A proline in a loop of the target, small ribosomal subunit protein bS16 from Bacteroidota, was the landmark of this site, with two helices of a 92-residue minibinder meeting over it. The rest of the site covered nearby strands, a short helix and one face of a long helix.

Target sequence: MATKIRLQRFGRKNYAFYQIVIADSRAPRDGKFIERIGSYNPNTNPATIDLKFDRALYWLQVGAQPTDTTRMILSREGVCLKKHLLEGVKKGAFDEAVANAKFEAWKQEKYTSLQKVKENEREQKKVTAKALLEAEKEVNKAKAEALAKKKADLVAEAAAKAKEEADAAAGEAAPAEEAALPAEEAPKAEETSAE

Starting binder: SLRERIKRLSRELADLARELLEEVKKSDLPDFEDNLEETLDIIEHMLDFVLEEEDEDEFIYAFEMLFMHFRIFMSVYRRYRPEYARRRRRHQ

This is the structural model for those sequences.
């Protein structure tokens, strides 16, 4: 039973609004779901998250797998922290009262930090400039990573084709010999620079 | 200008994400595809705001949201291994 926590697009085509839903992993992305546990509206500044906290916590505890975007949402709302703290209670690291106090301290610190940023325009400009520089670096890094993956895939494809052709030439009905394939034949075929 | 630099960069981020998603689709890995498609939908939506928004604060917000989701997109993409997907397909 593979259960996902994911976003489902809702609203008008010019105004993306997302429901946070629990769905079977085999269900179409925008199809049937088990439960709606909230909404995510990135159009507002700041983004609006409306989350049924206890329902999100429950599903996360029973092993539902969030997409990376919904994991970000759950983290910002403190669901992941609460789950972590409750696991600490279960292990005997501290009692529930201490866990609740830690959670409330986190909430207060988050609120205070957001208010400081709103009140300091110079700090806001620093954050924006930093994000711009990081985005420029990330473009170059992502292009290099994509190129490296394309090269690795081409090497693996060539190795697989060469092996298939070699096996066909050596003995055309030899299914047992295929079990003798090295687990990482692709790495040997990465010697594409040879030709 | 800074605004034009941000618009150009935002287009490049979205174009790159689209390109990378098309690469992943070749491997027929539905969990990766769904995760990336979800994030790309948000990126493309935020690009529309970056390109159209005249208010500076809203413009900067739209860019920051776009880039944040691009980082999420790349987090997923970095876990994708096309050569391992081929190998698993051969053993099925």

All complexes here were modeled, so both contacts and binding outcomes were predictions, not measurements. Every change was made in the binder, on the current lead.

## Mutant 1: Ile72 and Met74

With Ile72 to Lys and Met74 to Ile, predicted binding came out far weaker than for the starting design. Ile72 had rested against target Asp68, Thr69 and Met72, whereas lysine kept only Met72. Position 74 still touched target Ala142. Burying a charge may have been costly, but the two changes were not separated.

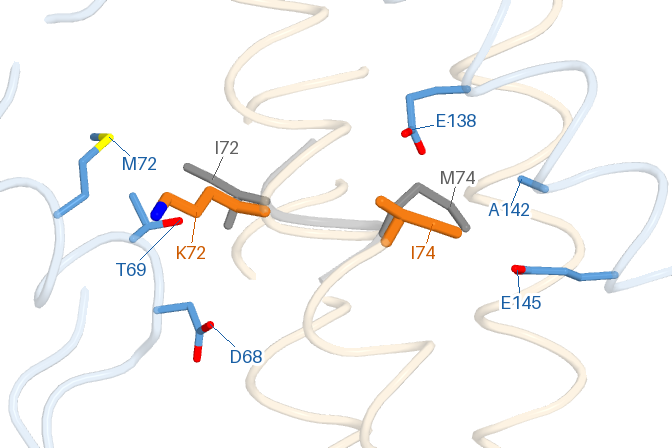
Ile72 to Lys and Met74 to Ile, with old side chains gray, new ones orange, and target residues including Asp68, Thr69, Met72 and Ala142 blue. These views use one predicted model apiece and draw its polar contacts as dashes; the text follows the consensus of the predictions, so the two can differ.

## Mutant 2: His45 and Tyr61

Introduced together, His45 to Asn and Tyr61 to Asn impaired predicted binding. Position 45 kept its hydrogen bonds to target Ala16 and Asn43 but lost contact with Tyr15. Position 61 gave up hydrogen bonds to the target backbone at Pro42, Thr44 and Ala47, which plausibly loosened the hold on that loop.

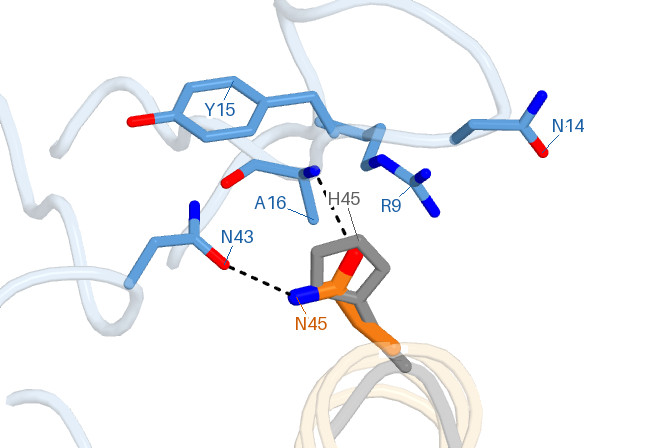
His45 to Asn near target Tyr15, Ala16 and Asn43.

## Mutant 3: Asn35

Asn35 to Glu seemed to leave predicted affinity where it was. The hydrogen bond to the backbone of target Asp68 survived, but the one to its side chain gave way to an encounter between like charges. A new salt bridge from binder Glu23 to target Lys149 may have compensated.

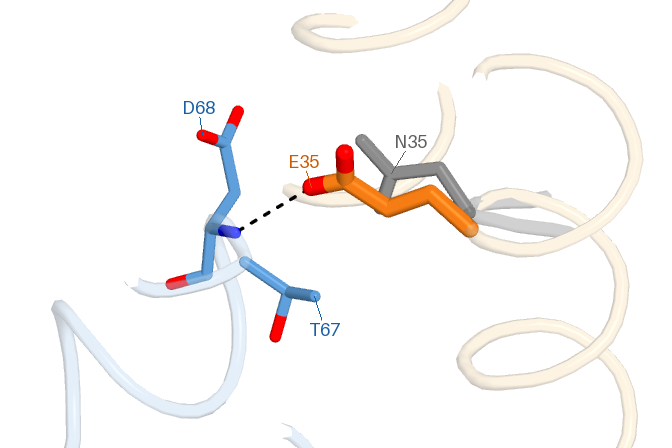
Asn35 to Glu beside target Thr67 and Asp68.

## Mutant 4: Arg86

With Arg86 to Tyr, computed binding came out about equal to the current lead's. Tyrosine replaced the salt bridge to target Asp153 with a hydrogen bond and packing, apparently a fair trade.

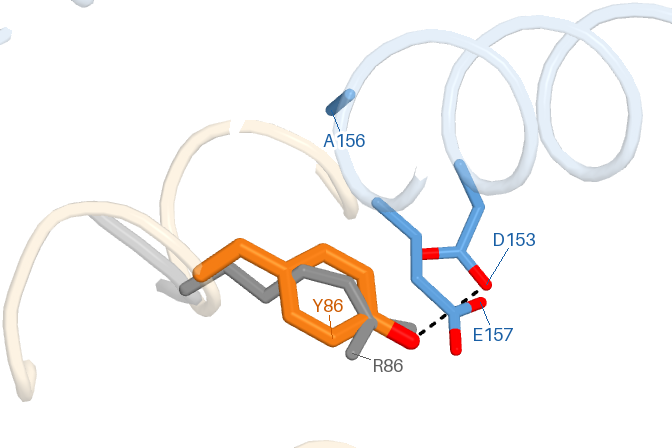
Arg86 to Tyr near target Asp153, Ala156 and Glu157.

## Mutant 5: Tyr61

Tyr61 to His improved predicted binding, and this mutant became the current lead. Like tyrosine, histidine lay against target Thr44, Asn45 and Pro46 and hydrogen-bonded to the backbone of Pro42 and Thr44. It exchanged the bond to target Ala47 for one to Asn45, while binder Met65 gained contact with Ala47. The smaller polar ring probably fitted the loop more comfortably.

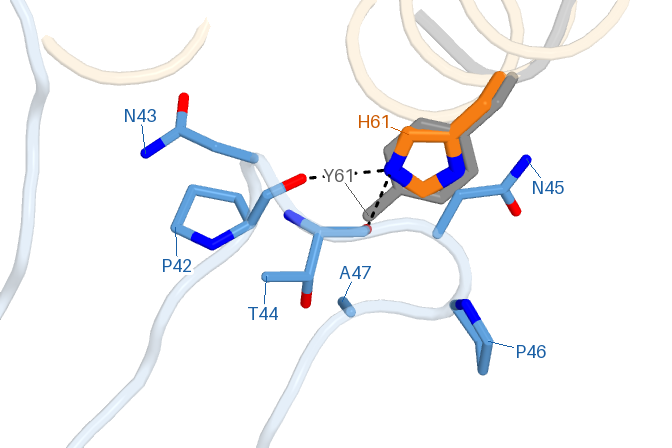
Tyr61 to His against the target stretch from Pro42 to Ala47.

## Mutant 6: Glu23

Glu23 to Ala appeared to leave modeled affinity unchanged. The glutamate had only grazed target Ala146 and Lys149, so alanine, which made no lasting contact, gave up little.

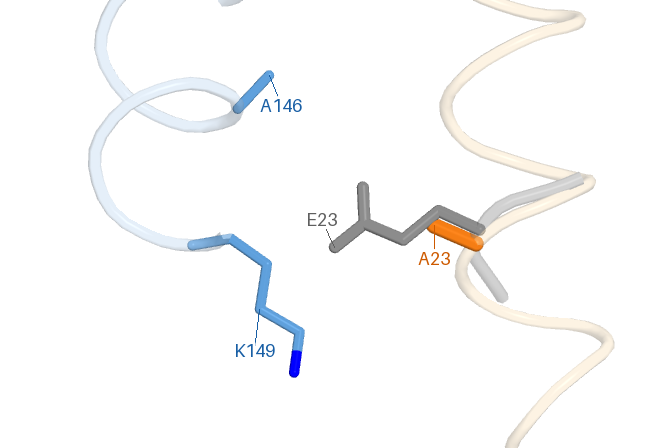
Glu23 to Ala near target Ala146 and Lys149.

## Mutant 7: Met46 and Asp57

With Met46 to Arg and Asp57 to Thr, predicted binding came out weaker than for the current lead. Arginine kept methionine's contact with target Pro42 and added hydrogen bonds to Pro42 and Asn43, but binder His61 lost its own bond to Pro42. Position 57 stayed at the fringe. The new bonds may have come at the expense of better ones.

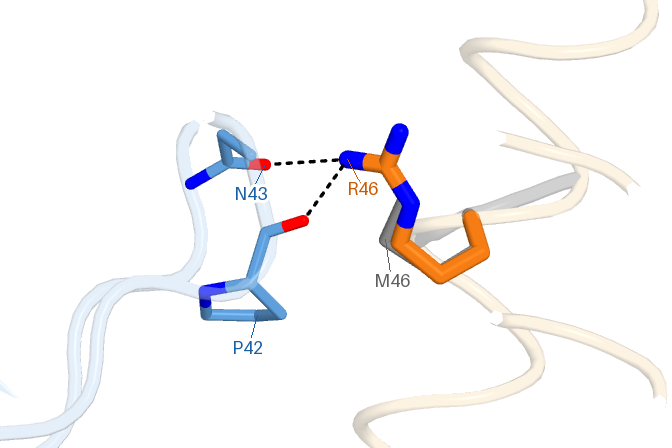
Met46 to Arg beside target Pro42 and Asn43.

## Mutant 8: Arg5

In this binder, Arg5 to Ser had no real effect on predicted binding. Packing against target Leu132 and a salt bridge to Glu136 both disappeared, suggesting that this arginine near the start of the first helix contributed little.

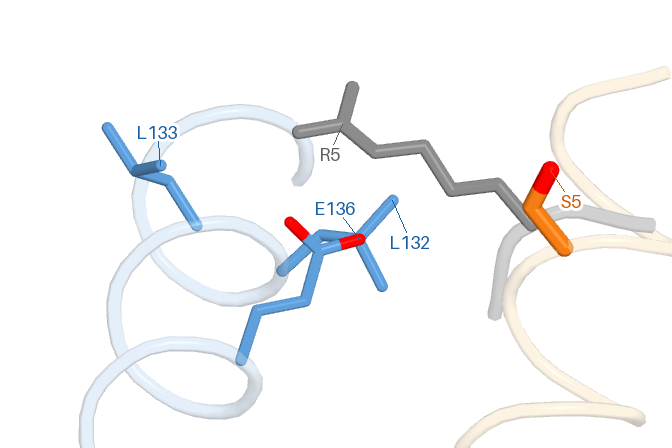
Arg5 to Ser near target Leu132 and Glu136.

## Mutant 9: Glu83

Glu83 to His seemed to leave computed affinity about level. Glutamate had touched only target Ala156, at the edge of the site, and histidine found no stable partner.

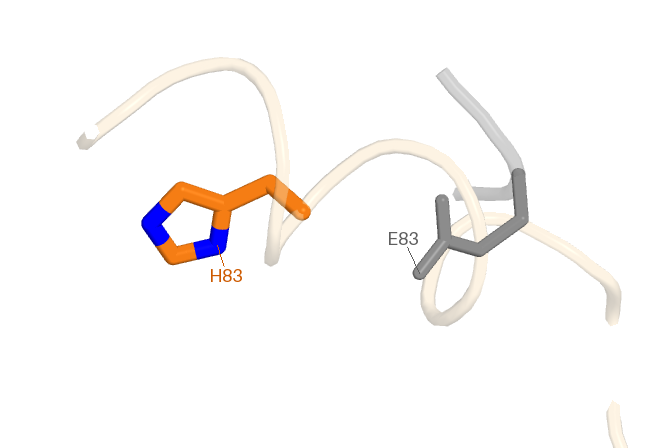
Glu83 to His, with the old binder overlaid on the new pose and no target residue near enough to draw.

## Mutant 10: Asn35 and Ile42

With Asn35 to Gln and Ile42 to Met, modeled binding came out much weaker. Glutamine lost the hydrogen bond to the side chain of target Asp68. Methionine reached beyond isoleucine's partner, target Tyr18, to Tyr40 and Pro42. Since glutamate had been tolerated at 35, crowding at 42 was the likelier cause, though neither change was tested alone.

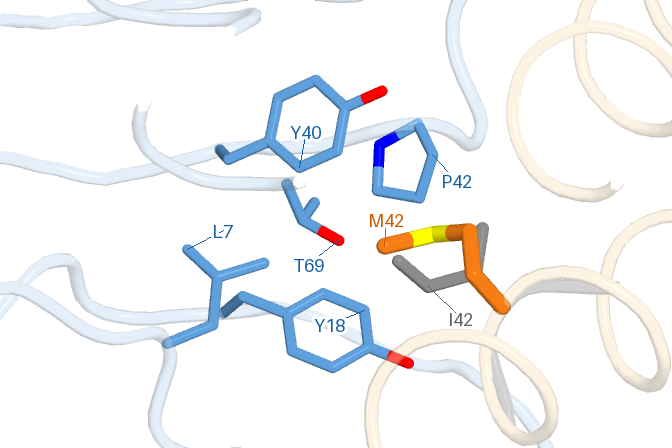
Ile42 to Met among target Tyr18, Tyr40 and Pro42.

## Mutant 11: Asp57 and Arg90

Together, Asp57 to Ile and Arg90 to Met made no appreciable difference to predicted binding. Position 57 still just brushed target Asn45. Methionine dropped a salt bridge to target Glu164, and such peripheral ion pairs are often worth little in water.

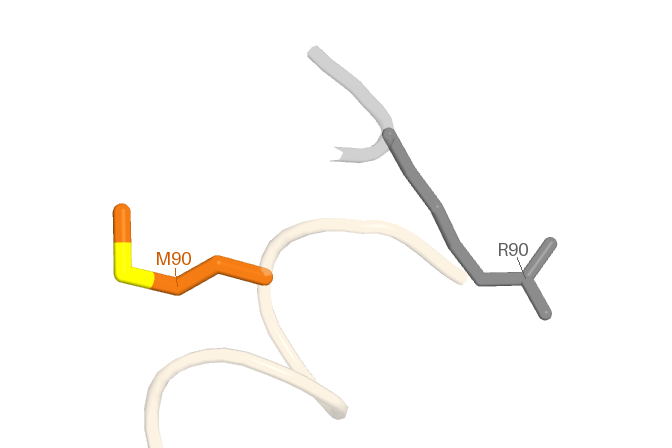
Arg90 to Met, with the old binder superposed on the new pose and no target residue within drawing range.

## Mutant 12: Met65

Met65 to Phe appeared to leave predicted affinity far lower. The ring kept methionine's contacts with target Pro42 and Ala47 and added Tyr40, but binder His61 lost its hydrogen bond to Pro42 and its packing against Thr44. A rigid, bulky group here probably disturbed the fit against the loop.

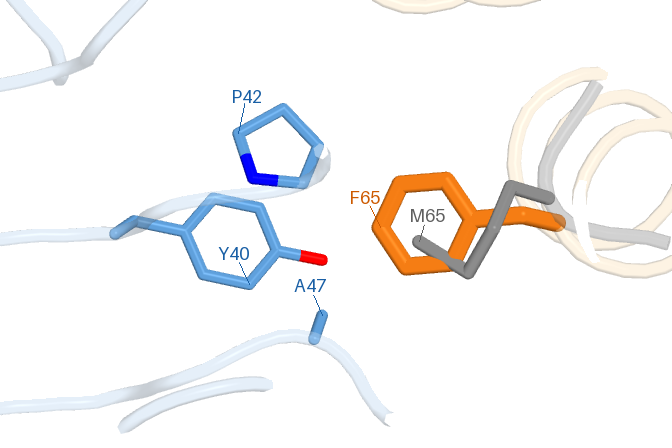
Met65 to Phe among target Tyr40, Pro42 and Ala47.

## Mutant 13: His69

With His69 to Asn, computed binding came out weaker than for the current lead. Histidine had both leaned on target Tyr40 and hydrogen-bonded to it. Asparagine, seemingly too short for either job, only skimmed target Thr69.

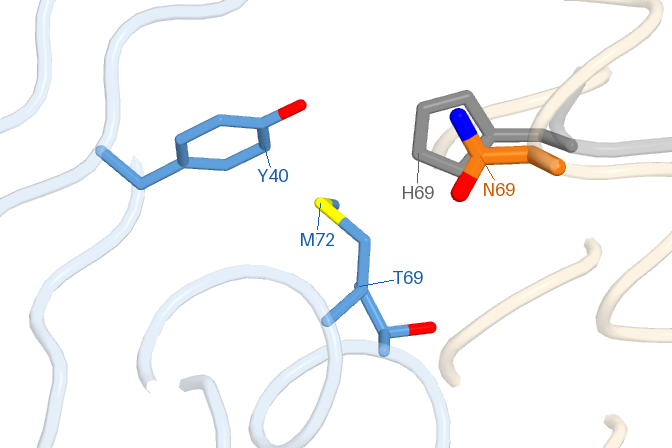
His69 to Asn near target Tyr40, Thr69 and Met72.

## Mutant 14: His61

Once introduced, His61 to Thr impaired predicted binding. Threonine still touched target Thr44 and Asn45 but lost Pro46 and all of histidine's hydrogen bonds to the loop. As with asparagine earlier, a short side chain apparently could not reach the target backbone.

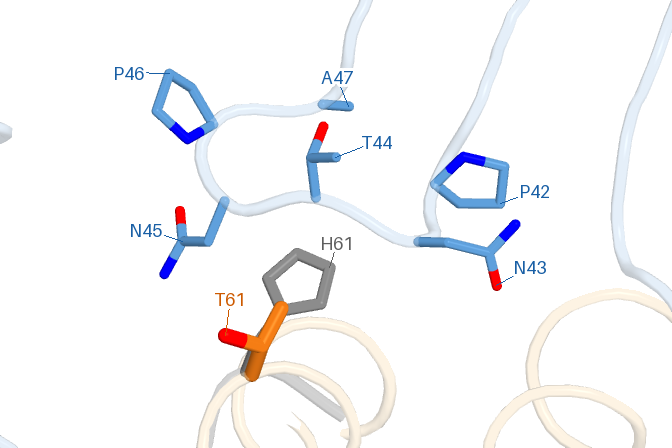
His61 to Thr against target residues Pro42 through Ala47.

## Mutant 15: Glu12

Glu12 to Asp seemed to leave modeled affinity as it stood. The shorter acid lost contact with target Val139 and the salt bridge to Lys143, so these too looked dispensable.

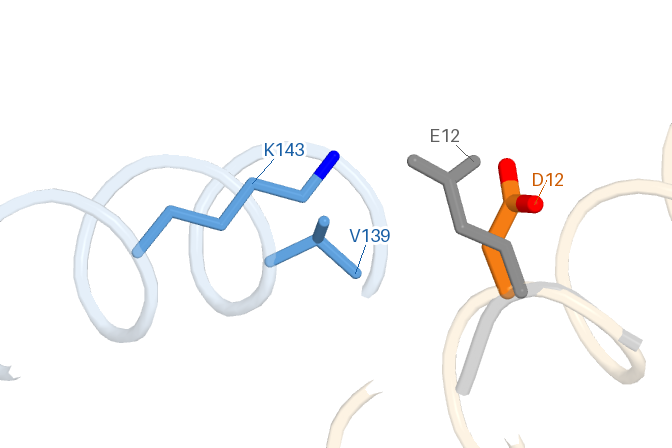
Glu12 to Asp near target Val139 and Lys143.

## Mutant 16: His45 and Glu58

With His45 to Asn and Glu58 to Gln, predicted binding came out stronger, making this the current lead. The binder's new asparagine kept the hydrogen bonds to target Ala16 and Asn43 while losing Tyr15. Position 58 remained in only glancing contact with target Asn43 and Asn45. Farther off, binder Glu19 gained a salt bridge to target Lys150, and binder Tyr77 lost its contacts.

The local contacts did not explain the gain, and neither change could be credited alone. Still, His45 to Asn had also been in mutant 2, which pointed to Tyr61 to Asn as the likely liability there.

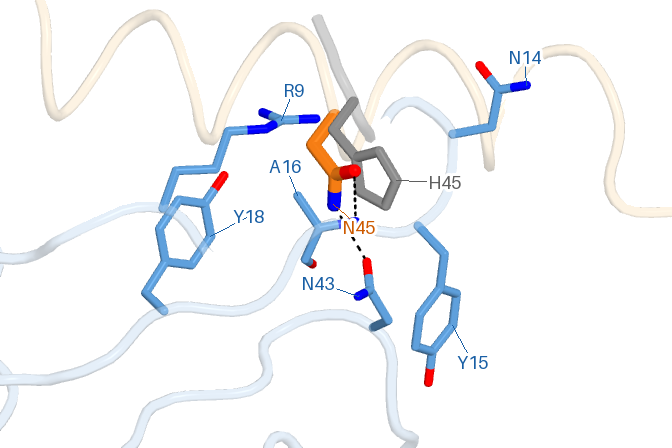
His45 to Asn near target Tyr15, Ala16, Tyr18 and Asn43.

## Mutant 17: Ser27

Added to the new lead, Ser27 to Arg had no clear effect on predicted binding. Serine had made no lasting contact, whereas arginine formed salt bridges with target Asp153 and Glu157. Binder Glu23 lost its bridge to target Lys149, perhaps canceling any benefit.

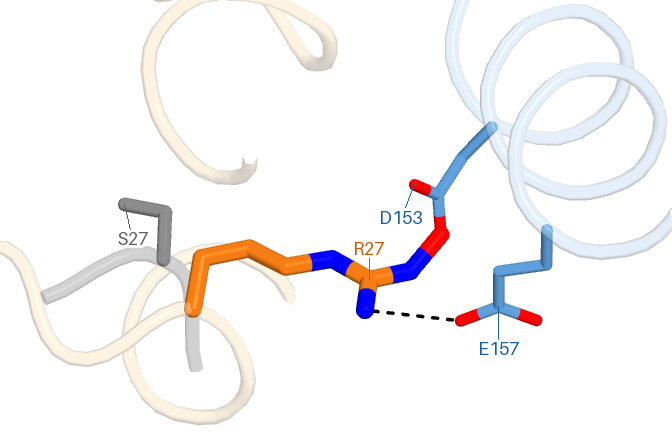
Ser27 to Arg near target Asp153 and Glu157.

## What the predictions favored

The best design overall was mutant 16, which carried Tyr61 to His, His45 to Asn and Glu58 to Gln. It was predicted to bind better than the start, with a confidently modeled interface.

Final binder: SLRERIKRLSRELADLARELLEEVKKSDLPDFEDNLEETLDIIENMLDFVLEEEDEDQFIHAFEMLFMHFRIFMSVYRRYRPEYARRRRRHQ

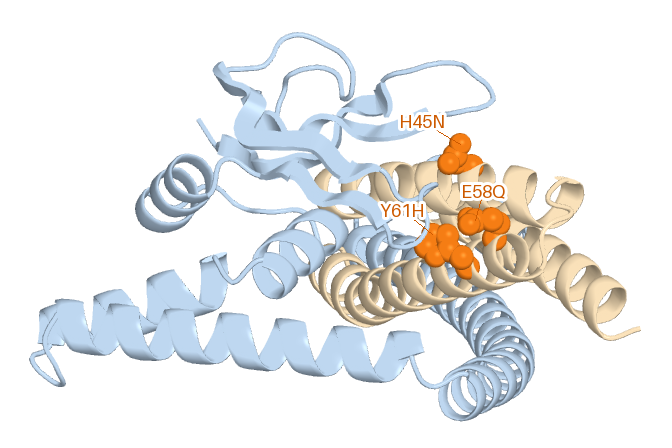
The final complex, with the target pale blue, the binder pale orange and the side chains changed from the start as orange spheres.

The positions that seemed to carry the interface lay on the binder's second and third helices, facing target Tyr18, Tyr40, the Pro42 loop and the short helix. At binder position 61, the predictions favored a ring able to hydrogen-bond to the loop backbone, with histidine ahead of tyrosine. They also favored flexible methionine at 65 and histidine at 69, against target Tyr40. On the weaker evidence of paired changes, they favored asparagine at 45 with glutamine at 58, and keeping hydrophobic Ile42, Met46 and Ile72.

The things to avoid were short side chains at 61 or 69, a bulky ring at 65, and possibly a longer chain at 42 or positive charge at 46 or 72. Adding or removing individual salt bridges along the target's long helix made little predicted difference, while extra contacts near the proline went with weaker predicted binding whenever binder His61 lost part of its hold on the loop backbone.